# Side-chain replacements in a nanobody against thymidine kinase

The target is a thymidine kinase from the Terrabacteria group, possibly a single domain of it: MYFLNRNAKIGWVEVITGCMFAGKTEEFIRRIVRLSYAKFKIQVFKPAIDNRYSNDNVVSHSQKSIKAISVNNTKELLAKLAPYTDVVGIDEVQFFDNEIVKVADDLANKGIIVIVNGLDKDFRAEPFLNVEQLMSKAEEVKKLHAICVKCGNLANRTQRLINGKPANYHDPIVLIGEKDKYEARCRHCHEVVY

The starting binder is a nanobody of 116 residues: QLQLVESGGGLVQAGGSMRLSCAASGSISNDIMGWHRQAPGKQRELVAAILFGNPFYDDSVKGRFTISRDNTKNTVYLQMNSLKVEDTAVYYCARRRYSDFIKLYWGQGTQVTVSS

Predicted structure:
């Protein structure tokens, strides 16, 4: 990142994105941990609706974890932002309201490093609009890929299965339940029923 | 120059086992690593691939072959069990760097021959 003023505090936005199973959480934690060793003051936020982990942590396959603040929306994130924070991490950013885009941009304008991770596409392979806009505004975008479970090619789609069958296009975008299963697929193997 | 060097091939009787190794230059921890094979007169086909803890196997080898990796040695392995004559091929290690996921890097290949 360029310094336009040698002593100026410079912020920016980094987006880590891709389908499920592409390693977004691993990369997110890696970047946050690196910054913690550089003595930056860091806050990480996650959406309260994501209960796959404890409410207090973001955890990777590397067994590293970081503390996270569960919030219901962008307003609560702002209310819980400490004035001394140098770095803001946002986990599962696709689940936030669209105000998150402006807030990330504003924080970066104030010299804060903003690192977000989230799905670029929903189960229909349609973009999450807030992630699409964040990718446009960011100084860095990393689009990760998984391995297609059907053919082994690069996967960039999140396949939703309901009782072992492809989900309907008109099903809810956010679906929480034990019946849902997700897997990674390439564009050729991805299926949606109309 | 990125290098992939396969080893461990050879002659084995049907029903036997063999382990292939692929030593890579540079870190593989964030890469997609895989094995392809090419039998005489046939096109090269994907056998197995791995990204972090998520493997893929072609249906023809599922349950018999296991892909694994050792990131400290930058090495990927293919454990081949219950080998069949139709597994006879040149086996190629393949790598997709996460920095350039479209490009495939290939090893020189190692011959596996399964005799009846």

The site centres on the target's strands and loops from Lys142 to Leu154, together with the loop carrying Ala22 and Gly23 and the helix carrying Glu26 and Glu27. Numbering is sequential along each chain and follows no antibody scheme.

At the start, binder Ile32 in CDR1 and Leu51 and Phe56 in CDR2 gather around target Ile147, while binder Phe52 lies against target Gly23 and Glu26. Leu46 of the nanobody framework meets target Gly152. In CDR3, Arg96 and Phe101 rest on target Leu154, and Tyr98 makes a backbone hydrogen bond to target Lys142.

Nothing here has been assayed: the structures and all effects on binding are a model's predictions.

## Design 1: I102F

Binder Ile102, in CDR3, has no steady contact with the target. The I102F variant shows improved predicted binding and becomes the running best.

Phe102 packs against target His145 and Leu154, and binder Tyr98 gains a contact with target Leu144. The ring probably spans a gap that isoleucine cannot, offering a broad face to both the imidazole and the leucine.

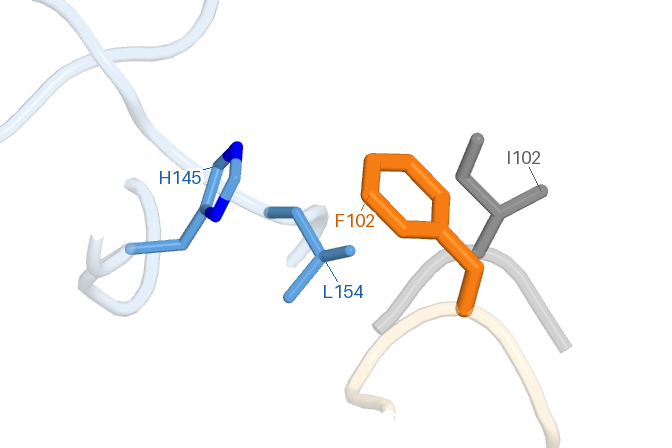
I102F beside target His145 and Leu154, with the old side chain gray, the new one orange and the target's residues blue. Dashes in these pictures mark polar contacts in a single prediction; a bond that most other predictions lack is treated as absent in the text.

## Design 2: N30Y and L51F

Binder Asn30, in CDR1, only grazes target Glu26 and Arg30, whereas binder Leu51 sits against target Ala146 and Ile147. Incorporating N30Y and L51F is predicted to reduce affinity sharply, so neither is kept.

The model cannot place this variant with confidence, leaving no new contacts to read. A ring at 51 may crowd a snug position, but the two replacements cannot be separated here.

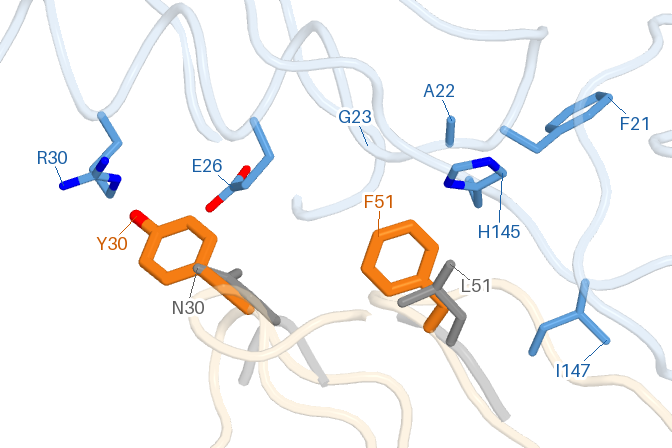
N30Y and L51F, with target residues including Glu26, Arg30, His145 and Ile147.

## Design 3: G53Q

Binder Gly53, in CDR2, brushes target His61. In the model, G53Q leaves the stability of the complex about unchanged, and the running best stands.

Gln53 finds no lasting partner on the target. Its side chain presumably stays in solvent, where it costs little and adds little.

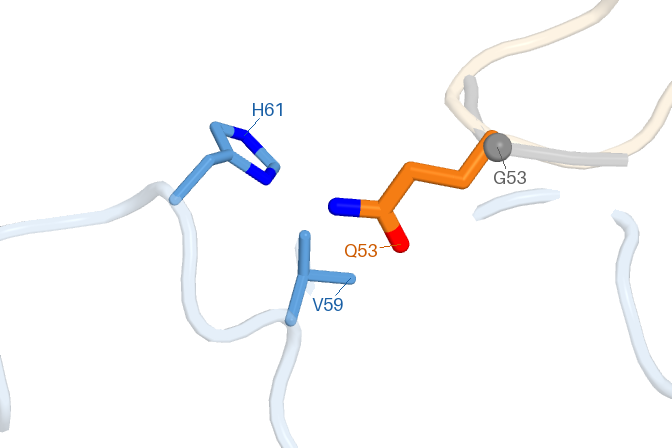
G53Q with target Val59 and His61.

## Design 4: F52G and Y98I

Binder Phe52 covers target Gly23 and Glu26. In the running best, binder Tyr98 hydrogen-bonds to target Glu27 and lies along Lys142 and Leu144, keeping its backbone bond to Lys142. With F52G and Y98I, predicted affinity is far lower, and the pair is dropped.

No reliable binding mode emerges. Glycine removes one ring, and isoleucine removes the other along with its hydroxyl, so either replacement or both could be responsible.

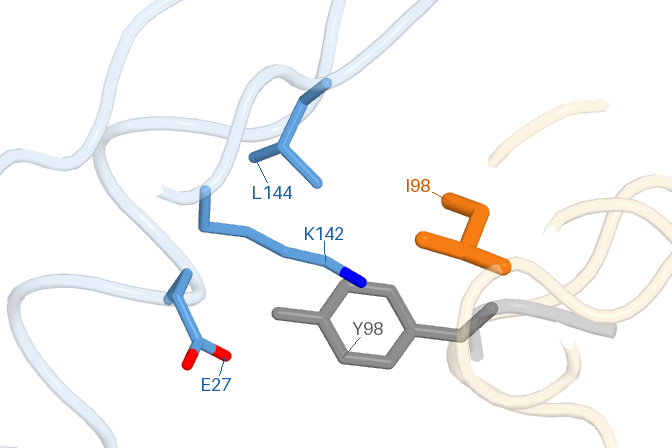
Y98I laid onto the earlier design's pose, with target Glu27, Lys142 and Leu144.

## Design 5: F52V

Here binder Phe52, the ring over target Gly23 and Glu26, is replaced alone. The F52V variant shows greatly reduced binding in the prediction and is set aside.

Its position on the target is again uncertain. A glycine such as target Gly23 leaves backbone exposed for a flat ring to cover, and the short, branched valine probably cannot reach it. Hydrophobicity alone seems insufficient.

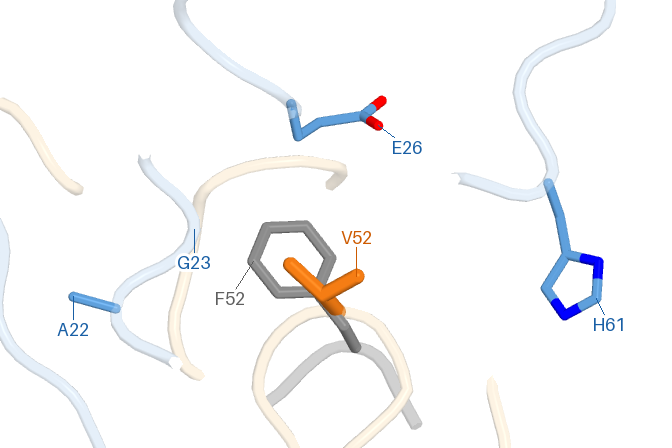
F52V with target Ala22, Gly23, Glu26 and His61.

## Design 6: G53T and N54V

Binder Gly53 skims target His61, and its CDR2 neighbour Asn54 lightly touches target Phe21, His61 and Ile147. Incorporating G53T and N54V is not expected to alter affinity appreciably, and the running best is retained.

Thr53 still skims target His61, Val54 just reaches target Ile147, and binder Leu51 loses its packing against target Ala146. Both replaced positions appear to lie at the rim, where branched side chains are tolerated.

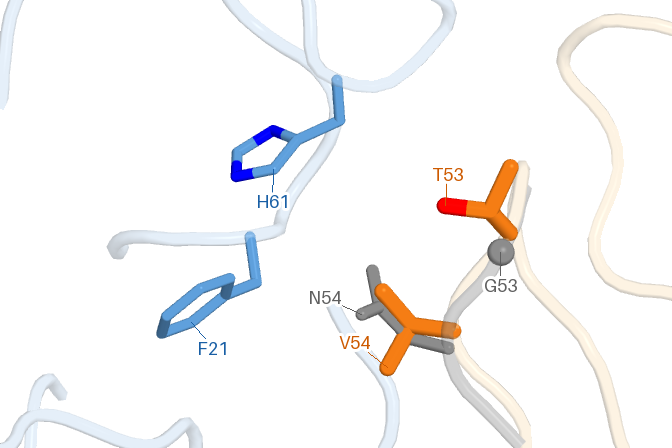
G53T and N54V with target Phe21 and His61.

## Design 7: N30S and L51F

Binder Asn30, at the fringe of target Glu26 and Arg30, now becomes serine, while binder Leu51, against target Ala146 and Ile147, again becomes phenylalanine. The pair strongly destabilizes the modelled complex and is not carried forward.

There is no trustworthy pose to inspect. Since the result is the same with a large or a small residue at 30, suspicion falls on the shared L51F, whose rigid ring may not fit. It is not tested alone, however, and both variants also lose Asn30.

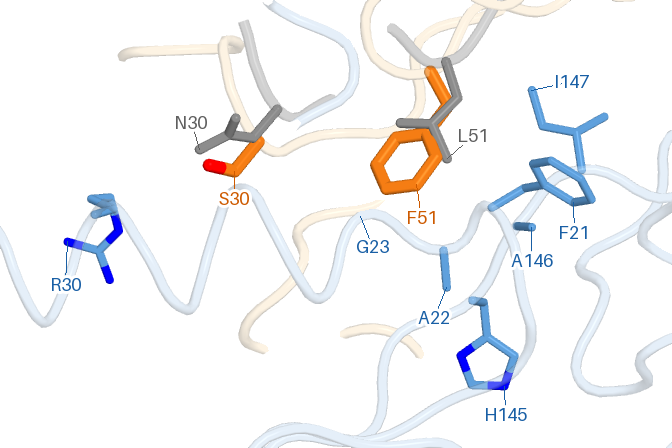
N30S and L51F, with target residues including Ala22, Arg30, Ala146 and Ile147.

## Design 8: F52Y and S99E

Binder Phe52 rests on target Gly23 and Glu26, and binder Ser99, in CDR3, makes glancing contact with target Lys142. With F52Y and S99E, predicted affinity is higher, and this design becomes the running best.

Tyr52 keeps the same packing, and Glu99 still only grazes the lysine. A hydroxyl may suit the polar surroundings of target Glu26, and a carboxylate may be drawn toward Lys142. The contacts do not explain the gain or show which replacement supplies it.

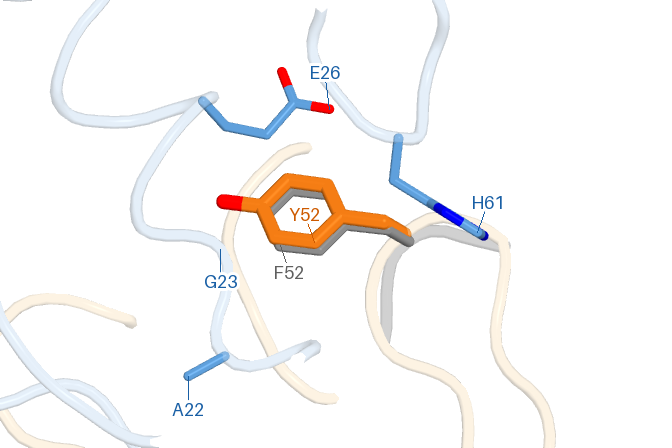
F52Y with target Ala22, Gly23, Glu26 and His61.

## Design 9: N54S and F102L

Binder Asn54 is in marginal contact with target Phe21, His61 and Ile147, while binder Phe102 sits on target His145 and Leu154. The variant with N54S and F102L shows much weaker predicted binding, so both residues stay as they were.

Ser54 merely brushes target Ile147, and Leu102 loses target His145 and scarcely reaches Leu154. Loss of the ring is the likelier cause, given that position 54 accepted valine earlier, although the serine may contribute.

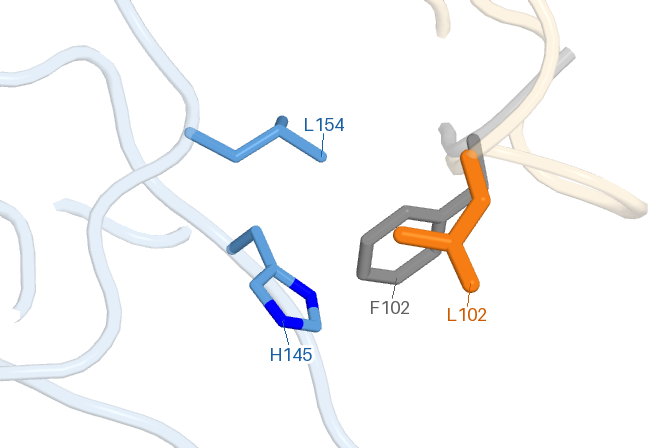
F102L with target His145 and Leu154.

## Design 10: F56I

Binder Phe56 lies across target Ile147, Val149, Cys151 and Gly152. Incorporating F56I is predicted to reduce affinity severely, and the phenylalanine stays.

Ile56 holds on to target Ile147 and Val149 but loses Cys151 and Gly152. It seems to satisfy the aliphatic part of the patch while lacking the breadth to cover the rest of the loop.

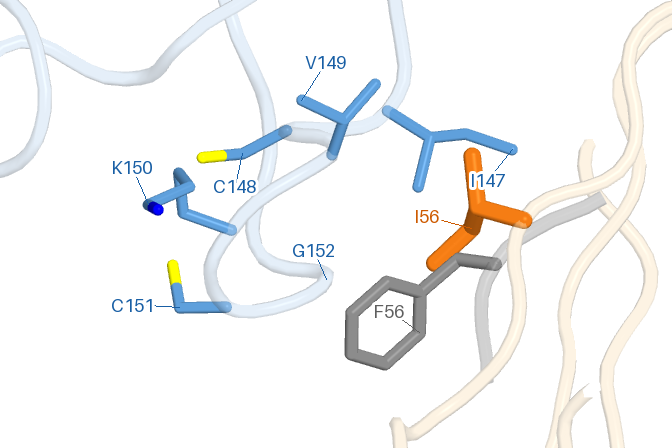
F56I with the target segment from Ile147 to Gly152.

## Design 11: Y52G

Binder Tyr52 supplies the ring against target Gly23 and Glu26. Y52G greatly destabilizes the computed complex and is discarded.

The model no longer settles on a placement for the nanobody. As with valine here, the simplest reading is that the aromatic contact anchors CDR2, and glycine may also loosen the loop.

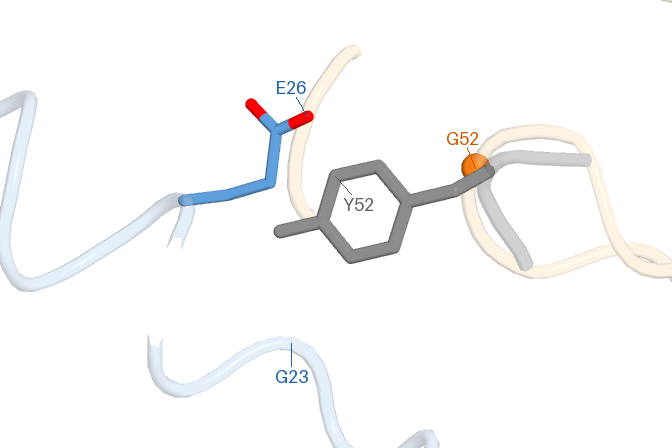
Y52G with target Gly23 and Glu26.

## Design 12: F102S

Binder Phe102, packed against target His145 and Leu154, is now replaced on its own. With F102S, predicted affinity is lower than that of the running best, which stands.

Ser102 makes no persistent contact, and binder Tyr98 loses its packing against target Lys142. The ring may therefore help to position the rest of CDR3 as well as covering its own patch.

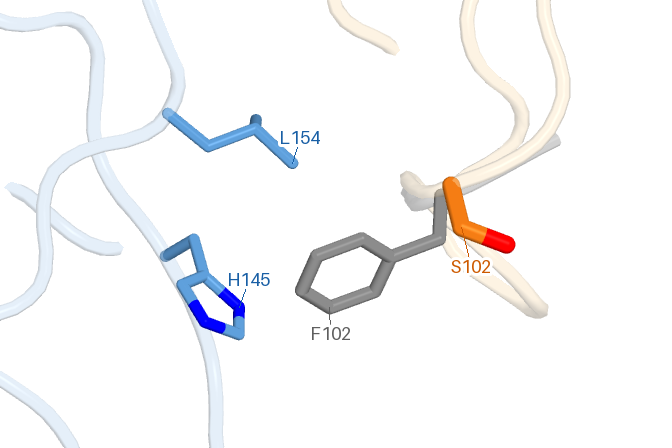
F102S with target His145 and Leu154.

## Design 13: F101P

Binder Phe101 shares target His145 and Leu154 with its CDR3 neighbour Phe102. The F101P variant shows improved binding in the model and takes over as the running best.

Pro101 keeps target Leu154 and gives up His145, so added contact does not account for the result. Proline restricts the backbone and may hold CDR3 near its bound shape, while Phe102 continues to cover the histidine.

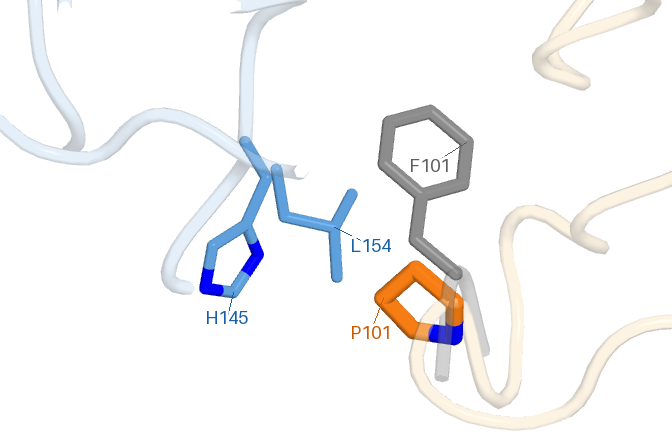
F101P with target His145 and Leu154.

## Design 14: L51M and Y52W

In the running best, binder Leu51 sits against target Ala22 and Ile147, and binder Tyr52 against target Gly23 and Glu26. Incorporating L51M and Y52W is expected to reduce affinity greatly, and neither is kept.

Met51 retains the leucine's partners and adds target His145 and Ala146, while Trp52 meets the same residues as the tyrosine. These contacts do not explain the loss. The larger indole may strain the fit, or the flexible methionine may be costly to immobilize.

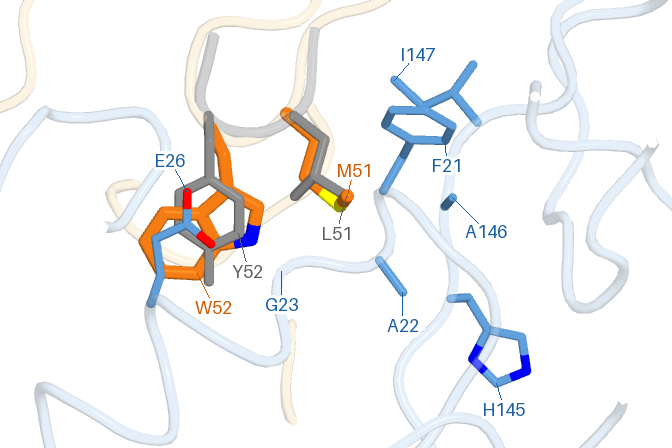
L51M and Y52W, with target residues including Ala22, Gly23, Glu26, His145, Ala146 and Ile147.

## Design 15: F56H

Binder Phe56 spans target Ile147, Val149, Cys151 and Gly152. F56H destabilizes the predicted complex, leaving the running best in place.

His56 loses target Cys151 but keeps the other packing, and it hydrogen-bonds to the backbone of target Cys148 and Val149. Those bonds probably do not repay the cost of burying a polar ring. The penalty is smaller than with isoleucine, which suggests that a flat shape matters here.

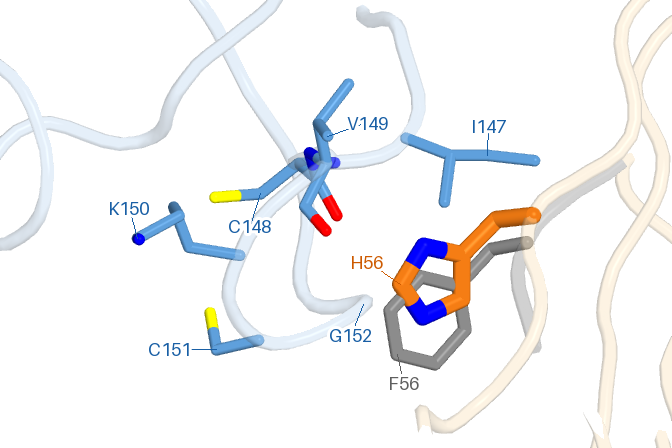
F56H with the target segment from Ile147 to Gly152.

## Design 16: F102I

Binder Phe102, on target His145 and Leu154, returns to the starting isoleucine, this time beside Pro101. With F102I, computed affinity is lower than that of the running best, so the phenylalanine is retained.

Ile102 makes only slight contact with target Leu154. The advantage of the ring, most likely its reach, persists in the altered loop.

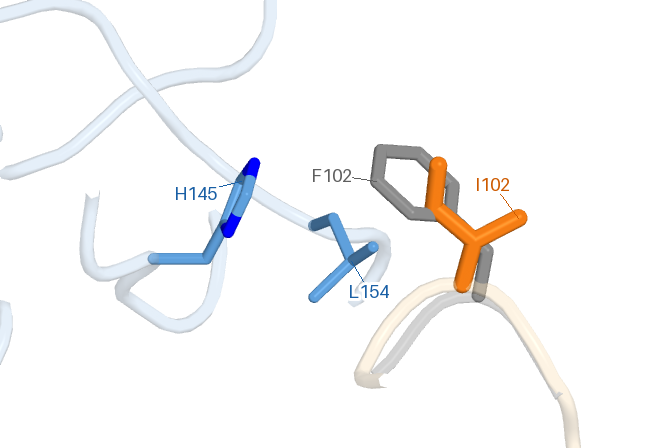
F102I with target His145 and Leu154.

## The design with F52Y, S99E, F101P and I102F

The best of the series is design 13: QLQLVESGGGLVQAGGSMRLSCAASGSISNDIMGWHRQAPGKQRELVAAILYGNPFYDDSVKGRFTISRDNTKNTVYLQMNSLKVEDTAVYYCARRRYEDPFKLYWGQGTQVTVSS

Its predicted binding is far better than that of the start, although the modelled interface is only moderately confident.

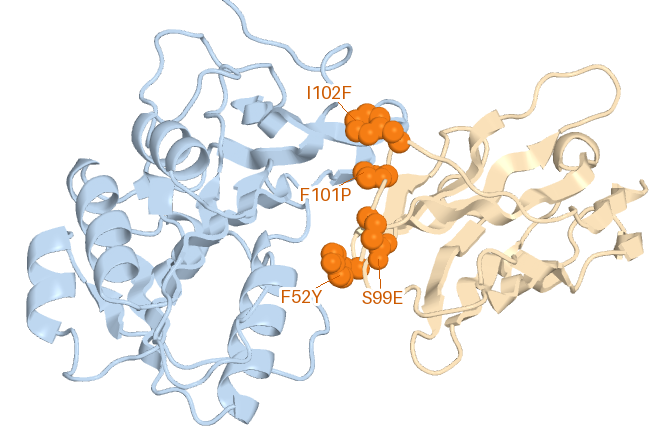
The whole final complex, with the target pale blue, the binder pale orange and the side chains that differ from the start as orange spheres.

## What this target wants from a binder

The predictions favor aromatic rings at binder positions 52, 56 and 102: tyrosine or phenylalanine at 52 over target Gly23 and Glu26, phenylalanine at 56 across the target stretch from Ile147 to Gly152, and phenylalanine at 102 against target His145 and Leu154. Beside that last ring, they prefer proline to phenylalanine at 101.

The best model also has binder Leu51 against target Ala22 and Ile147, binder Tyr98 bridging target Glu27, Lys142 and Leu144, and binder Glu99 near target Lys142, though these positions are varied only in pairs. Binder Ile32, Leu46, Ala49 and Arg96 add packing that goes untested. Binder positions 53 and 54 accept some replacements without predicted benefit.

The predictions argue against small or aliphatic residues at 52 and 102, and against isoleucine or histidine at 56. Less certainly, they disfavor phenylalanine at 51 and the pairing of Met51 with Trp52. Across this site, they appear to reward a well-fitted ring more than extra contacts or hydrogen bonds.